# Reading a nanobody interface with Protein yippee-like

Our target is Protein yippee-like.

Target sequence: MGFRYTEYLDGQVYRCKKCGQHLTTHDDLMSKSFKGAMGTAYLFKKVVNIQEHEVVEKEMTTGKHLVCDITCGECTTTLGWKYIKAFEKQEKYKEDKYILEKYFMTAPRLSQQRFV

Starting nanobody, numbered sequentially along the chain: EVQLVESGGGLVQPGGSLRLSCAASGFLGRFYWESWVRQAPGKGLEWIGRIFPSGGTEYNPSLKSLVTISRDNSKNTLYLQMNSLRAEDTATYYCAREWLEEIDRFDIWGQGTTVTVSS

Predicted structure:
């Protein structure tokens, strides 16, 4: 058994639905207008506490991309993917950005908490 | 229909220990976050802690040394172990399922079980 490094995030944090691991913050959200295998997906500038898997080529509706699947670094559940390369010029803004599928994560509470 | 039912409350002396149970009935879905919350007489709600589908837990820092949350998935039952009880721990204790669209928002509550800590 190995010891895993865990980054603690402050503020409005998105977390792994299975284990509560910190993944990213609302400040890193770029777009809510993506789709994954399980429905709506969000694009983020930065995601932490994850494992990145092998890079594969995918033909997407927006053209050819190189991507890698990402899983939670704590509990290994599926989370989404990271864009490594976009071959179409208009898609280059995605490079080194992360997709988290809404199905696998829970969002921060954006309103004031009611508990102590 | 999903129901949560707390049990195990009662009168306990200061310094004592008590384990509360929360039995779930009906279909709760594949995965969800569950919390214990309490309300002392005349006070607001105080979050105690939560358990994740993975079995991991998080606690209110002010209560962390006094409580332990566990879950028996085969019995669909959540537990709250409380130790070194004090008069200030007198409260109604609730279990609740978290609304996974927003952390710390609860959509299903039990009826509560009352713990009284008194000599």

The structures and binding effects here are all computed, so experiments might tell a different story.

## 1. S54W

Let's begin in the binder's CDR2 with S54W. Ser54 rests against target Lys18 and Cys19, with a hydrogen bond joining its backbone to that of Lys18.

S54W likely disfavors complex formation, and heavily. The mutant has no reliable predicted pose, but we can infer that tryptophan is too bulky for a spot where the backbones come so close.

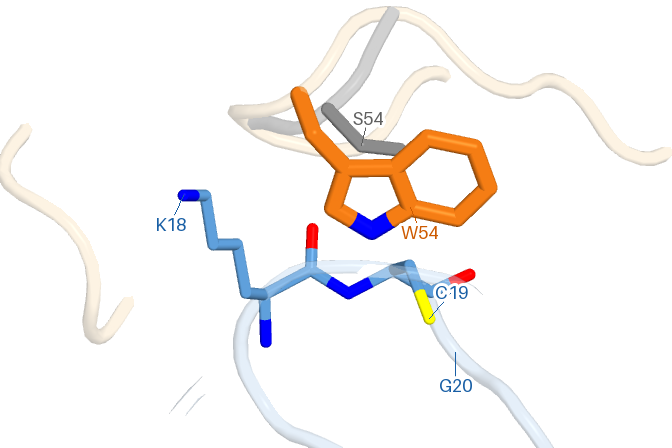
S54W overlaid on the earlier pose, with the old side chain gray, the new one orange and target Lys18, Cys19 and Gly20 blue. Throughout, dashed lines are the polar contacts of just the one model drawn; the description keeps to bonds found in a majority of the models.

## 2. I103V

Now to CDR3, for I103V. The binder's Ile103 lies against target Arg15, Thr106 and Ala107, and pairs its backbone with Ala107.

The change seems to do little to predicted binding. Valine, one carbon smaller, only grazes target Thr106, Ala107 and Arg109, so perhaps isoleucine's extra packing is worth little. The starting design remains the current lead.

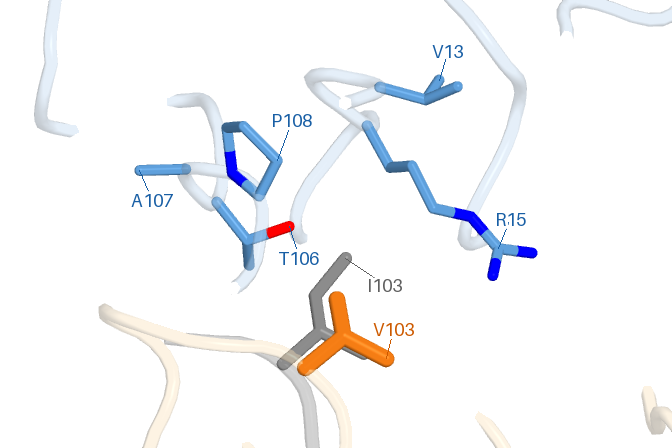
I103V beside target Val13, Arg15, Thr106, Ala107 and Pro108.

## 3. D104E

Next door we have D104E. The binder's Asp104 makes a backbone hydrogen bond to target Arg109.

Once D104E is made, the modelled interaction is undermined, and we have no trustworthy pose to inspect. Since the charge is unchanged, the longer side chain is our likeliest suspect.

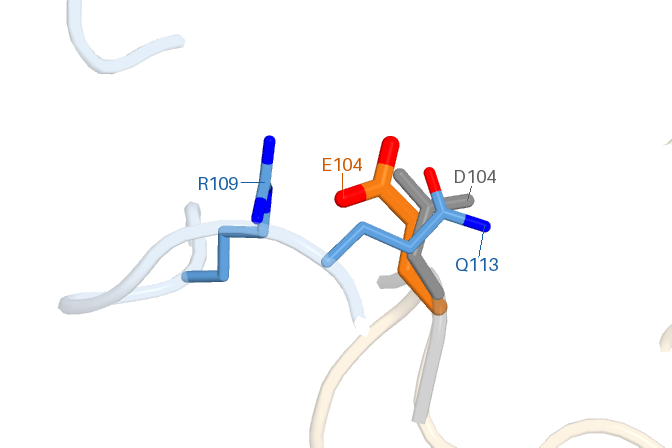
D104E near target Arg109 and Gln113.

## 4. E102V/D104E

This mutant combines that edit with E102V. The binder's Glu102 brushes the target from Thr106 to Leu110, while Asp104 has its bond to target Arg109.

For predicted binding, the pair is detrimental, and the binder cannot be placed with confidence. D104E already hurts alone, so all we can say of valine is that it brings no rescue.

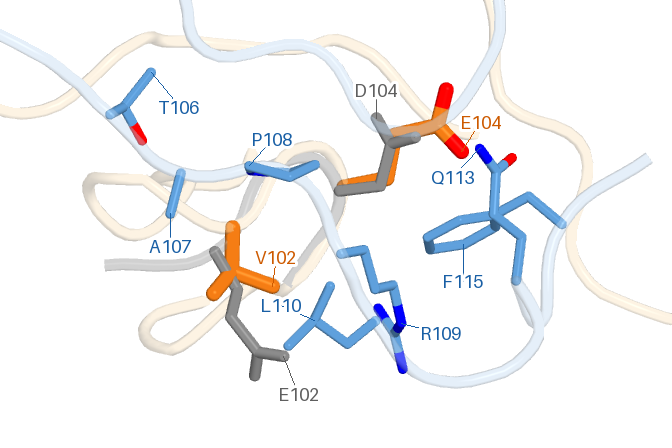
E102V/D104E on the earlier pose, along target Thr106 to Leu110.

## 5. E101D/I103W

Consider E101D/I103W. The binder's Glu101 forms a salt bridge with target Lys102, and Ile103 sits on target Arg15, Thr106 and Ala107.

This mutant's predicted affinity rises far above the start, and it becomes the current lead. Asp101 now bridges to target Lys17 and makes backbone hydrogen bonds with Thr106 and Ala107. Trp103 covers target Arg15, Thr106 and Pro108, hydrogen-bonds to the backbone of Val13, and makes backbone bonds with Thr106 and Ala107.

Plausibly, the broad indole ring fills this surface while the shorter acid anchors the loop. The edits arrive together, though, so we cannot divide the credit.

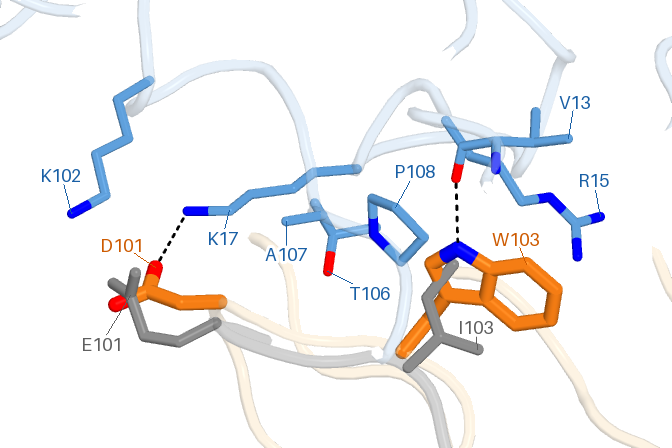
E101D/I103W among target Val13, Arg15, Lys17, Lys102 and Thr106 to Pro108.

## 6. W33I/R105P

With W33I/R105P we reach into two loops. Trp33, in the binder's CDR1, contacts target Arg15, Gly20 and Thr106 and hydrogen-bonds to the backbone of Lys17. The binder's Arg105 leans on target Arg109.

The pair likely disfavors complex formation severely, and no dependable pose emerges. Isoleucine cannot supply the ring's hydrogen bond, and proline may distort CDR3. Either could be responsible.

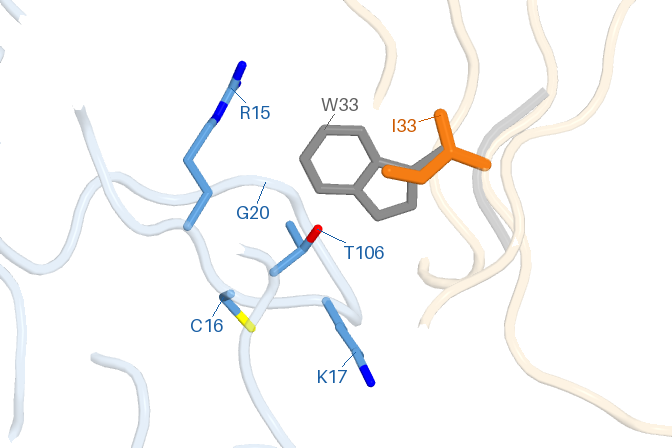
W33I on the earlier pose, with target Arg15, Lys17, Gly20 and Thr106.

## 7. W33L

W33L changes only the binder's Trp33, the ring lying on target Arg15, Gly20 and Thr106.

The change seems to hurt predicted binding badly. The pose is again uncertain, this time with no proline to blame. A hydrophobic side chain apparently isn't enough: the site probably needs the flat ring, its hydrogen bond, or both.

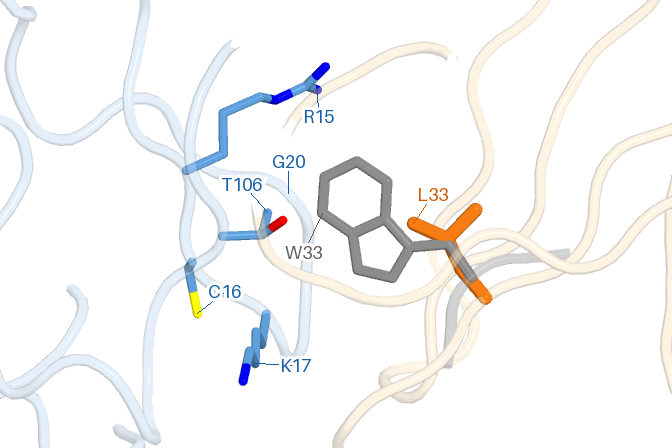
W33L superimposed on the earlier pose, near target Arg15, Lys17, Gly20 and Thr106.

## 8. F52G/W103D

Now take F52G/W103D. The binder's Phe52 covers target Cys19 and Gly20, and Trp103 spans target Arg15, Thr106 and Pro108.

Once these edits are made, the modelled interaction is deeply undermined, leaving no convincing placement. Two aromatic surfaces disappear at once, so lost packing is a reasonable explanation, though we can't say which loss costs more.

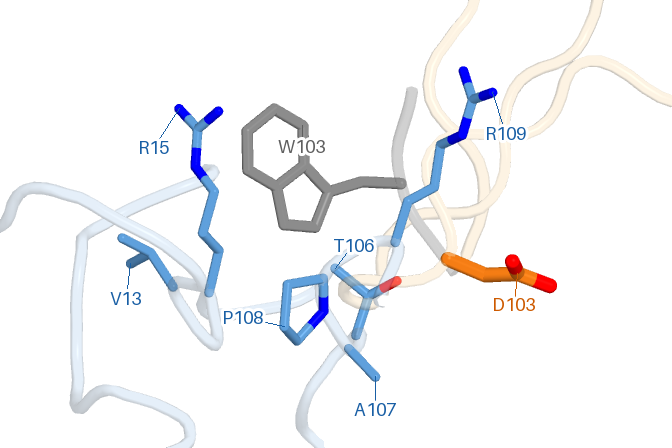
W103D on the earlier pose, facing target Val13, Arg15 and Thr106 to Arg109.

## 9. F52R/P53G

F52R/P53G alters two neighbours in the binder's CDR2. Phe52 meets target Cys19 and Gly20, and Pro53 touches target Lys18.

For predicted binding, this pair is highly detrimental. Without a reliable pose, we reason from chemistry: arginine brings positive charge toward a lysine-bearing loop, and glycine may loosen a turn that proline holds in shape.

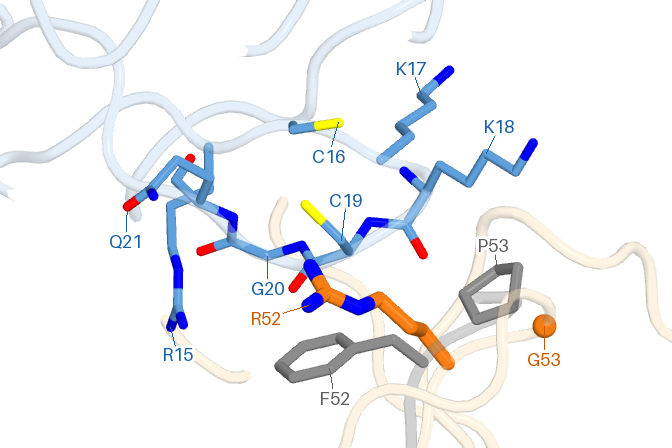
F52R/P53G overlaid on the earlier pose, along target Arg15 to Gln21.

## 10. S54D

We return to the binder's Ser54 with S54D. In the current lead, serine hydrogen-bonds to the backbone of target Lys18 and nestles against Lys18 and Cys19.

The mutant's expected affinity sinks far below the current lead, and its pose is unresolved. You might think an acid would suit a nearby lysine, but the hydrogen bonds here go to backbone. Taken with S54W, this suggests a need for something small and uncharged.

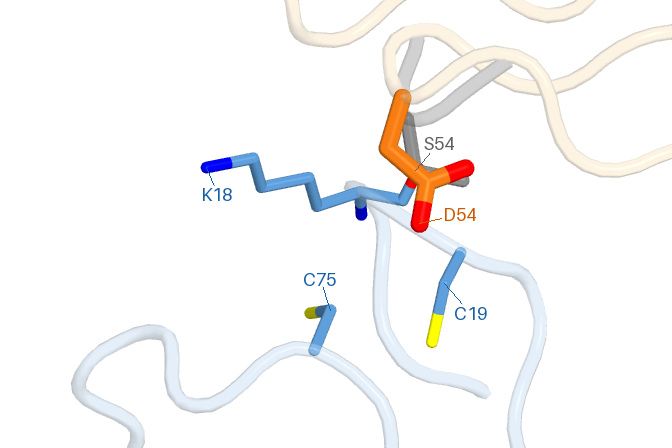
S54D on the earlier pose, beside target Lys18, Cys19 and Cys75.

## 11. F31D/D104G

Next comes F31D/D104G. Phe31, in the binder's CDR1, presses on target Lys17, Lys18 and Tyr103. The binder's Asp104 makes its backbone bond to target Arg109.

F31D/D104G likely favors complex formation, and we carry both edits forward. Asp31 holds no lasting contact, and Gly104 only skims target Arg109, Gln113 and Arg114, but the binder's Glu102 gains a salt bridge with Arg109. An acid may suit the target's lysines from a distance, and glycine may let CDR3 settle. This mutant alone cannot separate the two.

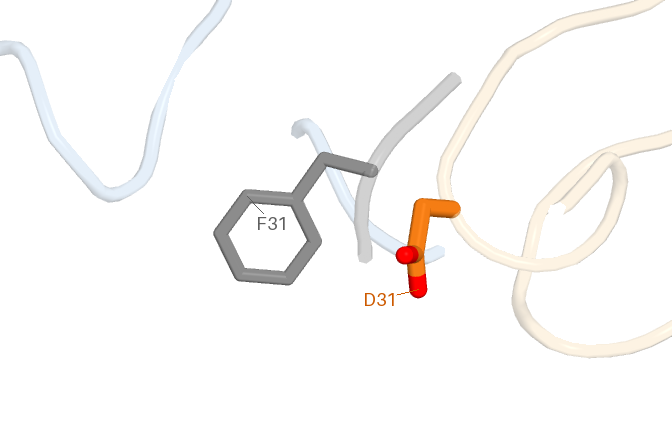
F31D with the old binder laid onto the new pose, and no target residue close enough to draw.

## 12. W103D/R105P

Look now at W103D/R105P. The binder's Trp103 engages target Val13, Arg15 and Thr106 through Pro108, while Arg105 just reaches target Arg109.

The change seems to hurt greatly in the prediction. Neither new residue keeps a stable contact, and the binder shifts. Its Trp99 gains a backbone bond to target Arg109, but its Asp101 loses the bond to Ala107, and its Glu102 loses both the bond to Thr106 and the packing on Arg109. Removing the ring, constraining the backbone, or both may unseat the loop.

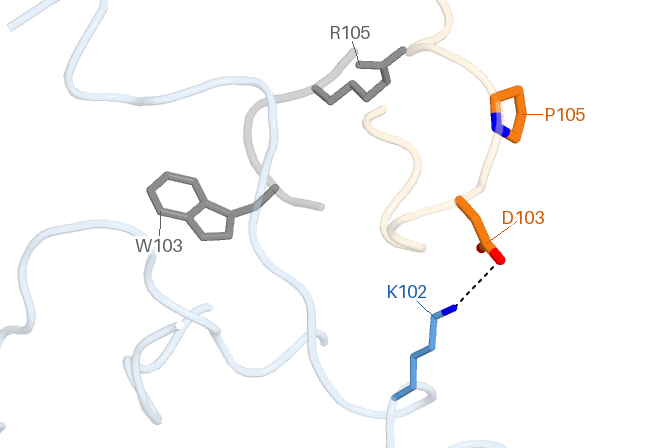
W103D/R105P near target Lys102, with the old binder laid onto the new pose.

## 13. L100Y/F106N

What about L100Y/F106N? The binder's Leu100 lies against target Lys17 and makes a backbone bond to Thr106. Its Phe106 lightly touches target Phe115.

Once the pair is in place, the computed interaction is badly undermined. The pose moves, with Tyr100 on target Arg109 and Asn106 lacking a steady partner. The binder's Trp33 and Glu98 also meet Arg109, and its Glu102 trades a bond to target Thr106 for one to Tyr42. Asp101 loses its links to target Lys17 and Ala107. The new contacts apparently cannot replace the old ones.

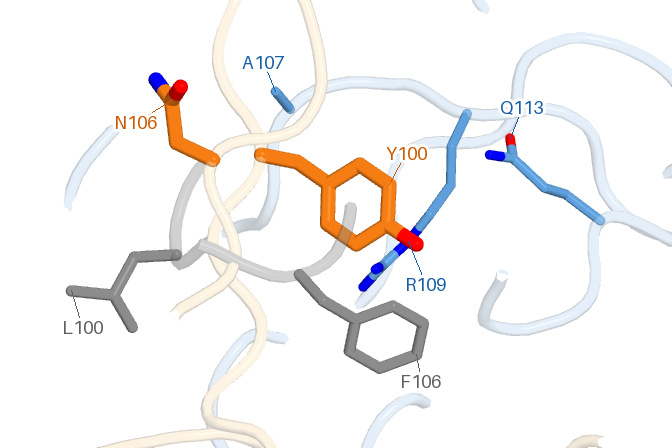
L100Y/F106N with target Ala107, Arg109 and Gln113, the old binder overlaid on the new pose.

## 14. F52W/E102Q

Here we make F52W/E102Q. The binder's Phe52 sits over target Cys19 and Gly20. Its Glu102 packs and pairs charges with target Arg109, and makes a backbone bond to Thr106.

For modelled binding, the combination is strongly detrimental, with no credible pose. Tryptophan may crowd the target loop, and neutral glutamine cannot keep the salt bridge, but neither edit is tested alone.

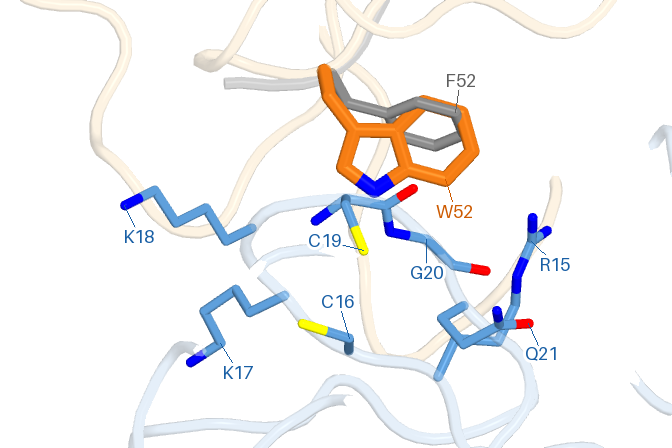
F52W on the earlier pose, against target Arg15 to Gln21.

## 15. D31F

D31F restores the starting residue while keeping the binder's Gly104. Asp31, remember, has no persistent contact with the target.

The mutant's predicted affinity sinks below the current lead. Phe31 again touches target Lys17, Lys18 and Tyr103, yet the binder's Asp101 loses its salt bridge to Lys17, and its Glu102 loses the bond to target Thr106. So aspartate earns its place, perhaps by leaving Lys17 free to pair with CDR3.

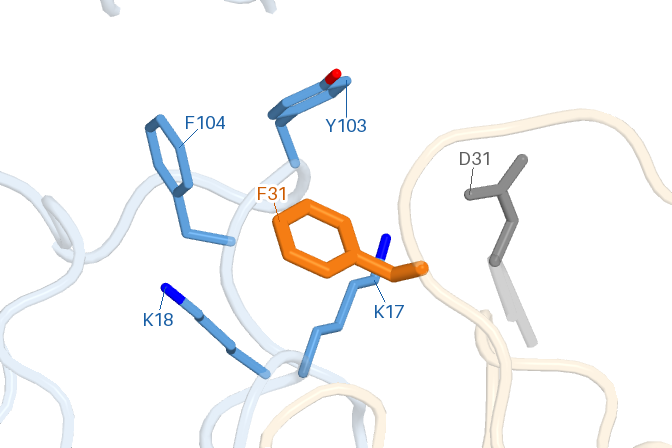
D31F beside target Lys17, Lys18, Tyr103 and Phe104.

## 16. W103T

W103T changes the binder's Trp103 by itself. That residue lies across target Arg15, Thr106 and Pro108, with hydrogen bonds to Val13, Thr106 and Ala107.

W103T likely disfavors complex formation by a wide margin. Threonine makes no sustained contact, presumably because it is too small to span this surface. We now have direct evidence that the current lead depends on this tryptophan.

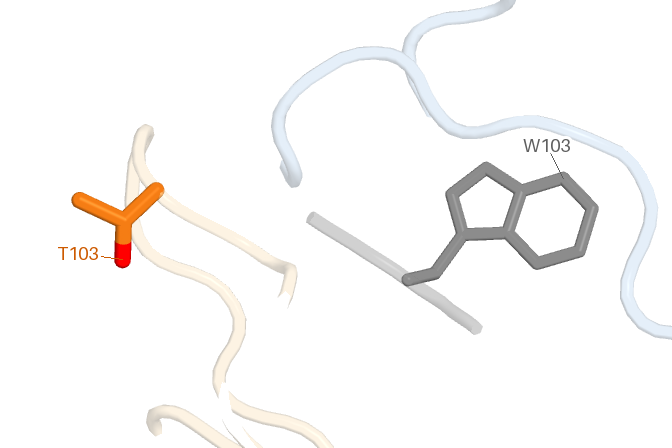
W103T with the old binder laid onto the new pose, and no target residue within drawing range.

## 17. W99D

We turn to another CDR3 tryptophan with W99D. The binder's Trp99 makes only glancing contact with target Thr106.

The change seems to help predicted binding, and Asp99 joins the current lead. It touches Thr106 just as faintly, so the contacts don't explain the gain.

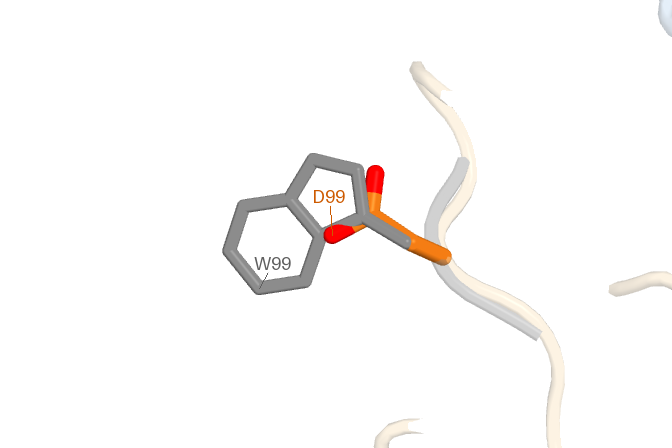
W99D, with no target residue near enough to show.

## 18. P53A

Back in CDR2, P53A replaces the binder's proline that rests on target Lys18.

Once P53A is made, the modelled interaction is about the same as in the current lead. Alanine still touches Lys18 and adds a hydrogen bond between the backbones, suggesting that the proline ring is dispensable. With no clear gain, Pro53 stays.

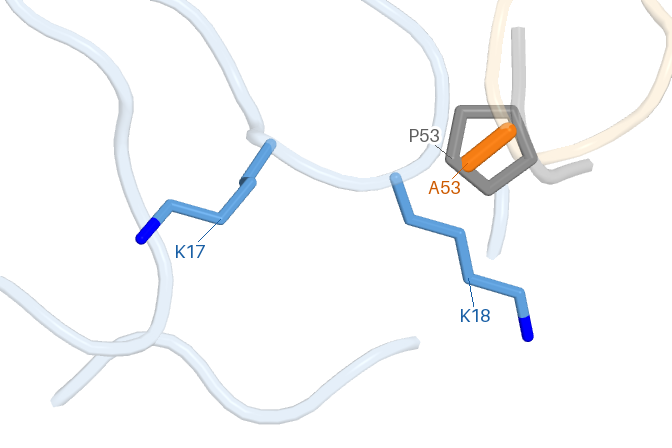
P53A next to target Lys17 and Lys18.

## What this target asks of a binder

The best design overall is mutant 17, carrying F31D/W99D/E101D/I103W/D104G. Its predicted binding is far better than the start's, and its interface is modelled with confidence.

Final sequence: EVQLVESGGGLVQPGGSLRLSCAASGFLGRDYWESWVRQAPGKGLEWIGRIFPSGGTEYNPSLKSLVTISRDNSKNTLYLQMNSLRAEDTATYYCAREDLDEWGRFDIWGQGTTVTVSS

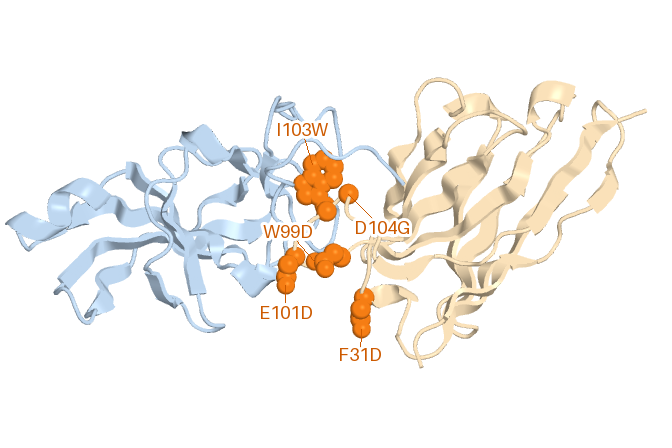
The final complex, with the target pale blue, the binder pale orange and the side chains that differ from the start as orange spheres.

So what do the predictions favor? First, tryptophan at binder positions 33 and 103, where each ring lies on target Arg15 and Thr106 and hydrogen-bonds to target backbone. Leucine at 33 and threonine at 103 are each very costly.

Second, they favor a close fit between CDR2 and target Lys18 to Gly20, with small, neutral serine at 54 and proline or alanine at 53. Phe52 looks worth keeping, although it changes only in paired edits.

Third, they favor a CDR3 that makes backbone bonds along target Thr106 to Arg109, with the binder's Leu100 and Asp101 meeting target Lys17. Around this core, the binder's Glu58 pairs with target Arg15, and its Trp47 and Phe106 rest on target Phe115. None of these is tested singly.

Finally, aspartate is preferred over the original aromatics at binder positions 31 and 99, despite little direct contact. That doesn't extend to acids everywhere: the predictions argue against aspartate or bulk at 54 and glutamate at 104. Treat aspartate at 103 and proline at 105 with caution too, since every pair containing either fares far worse.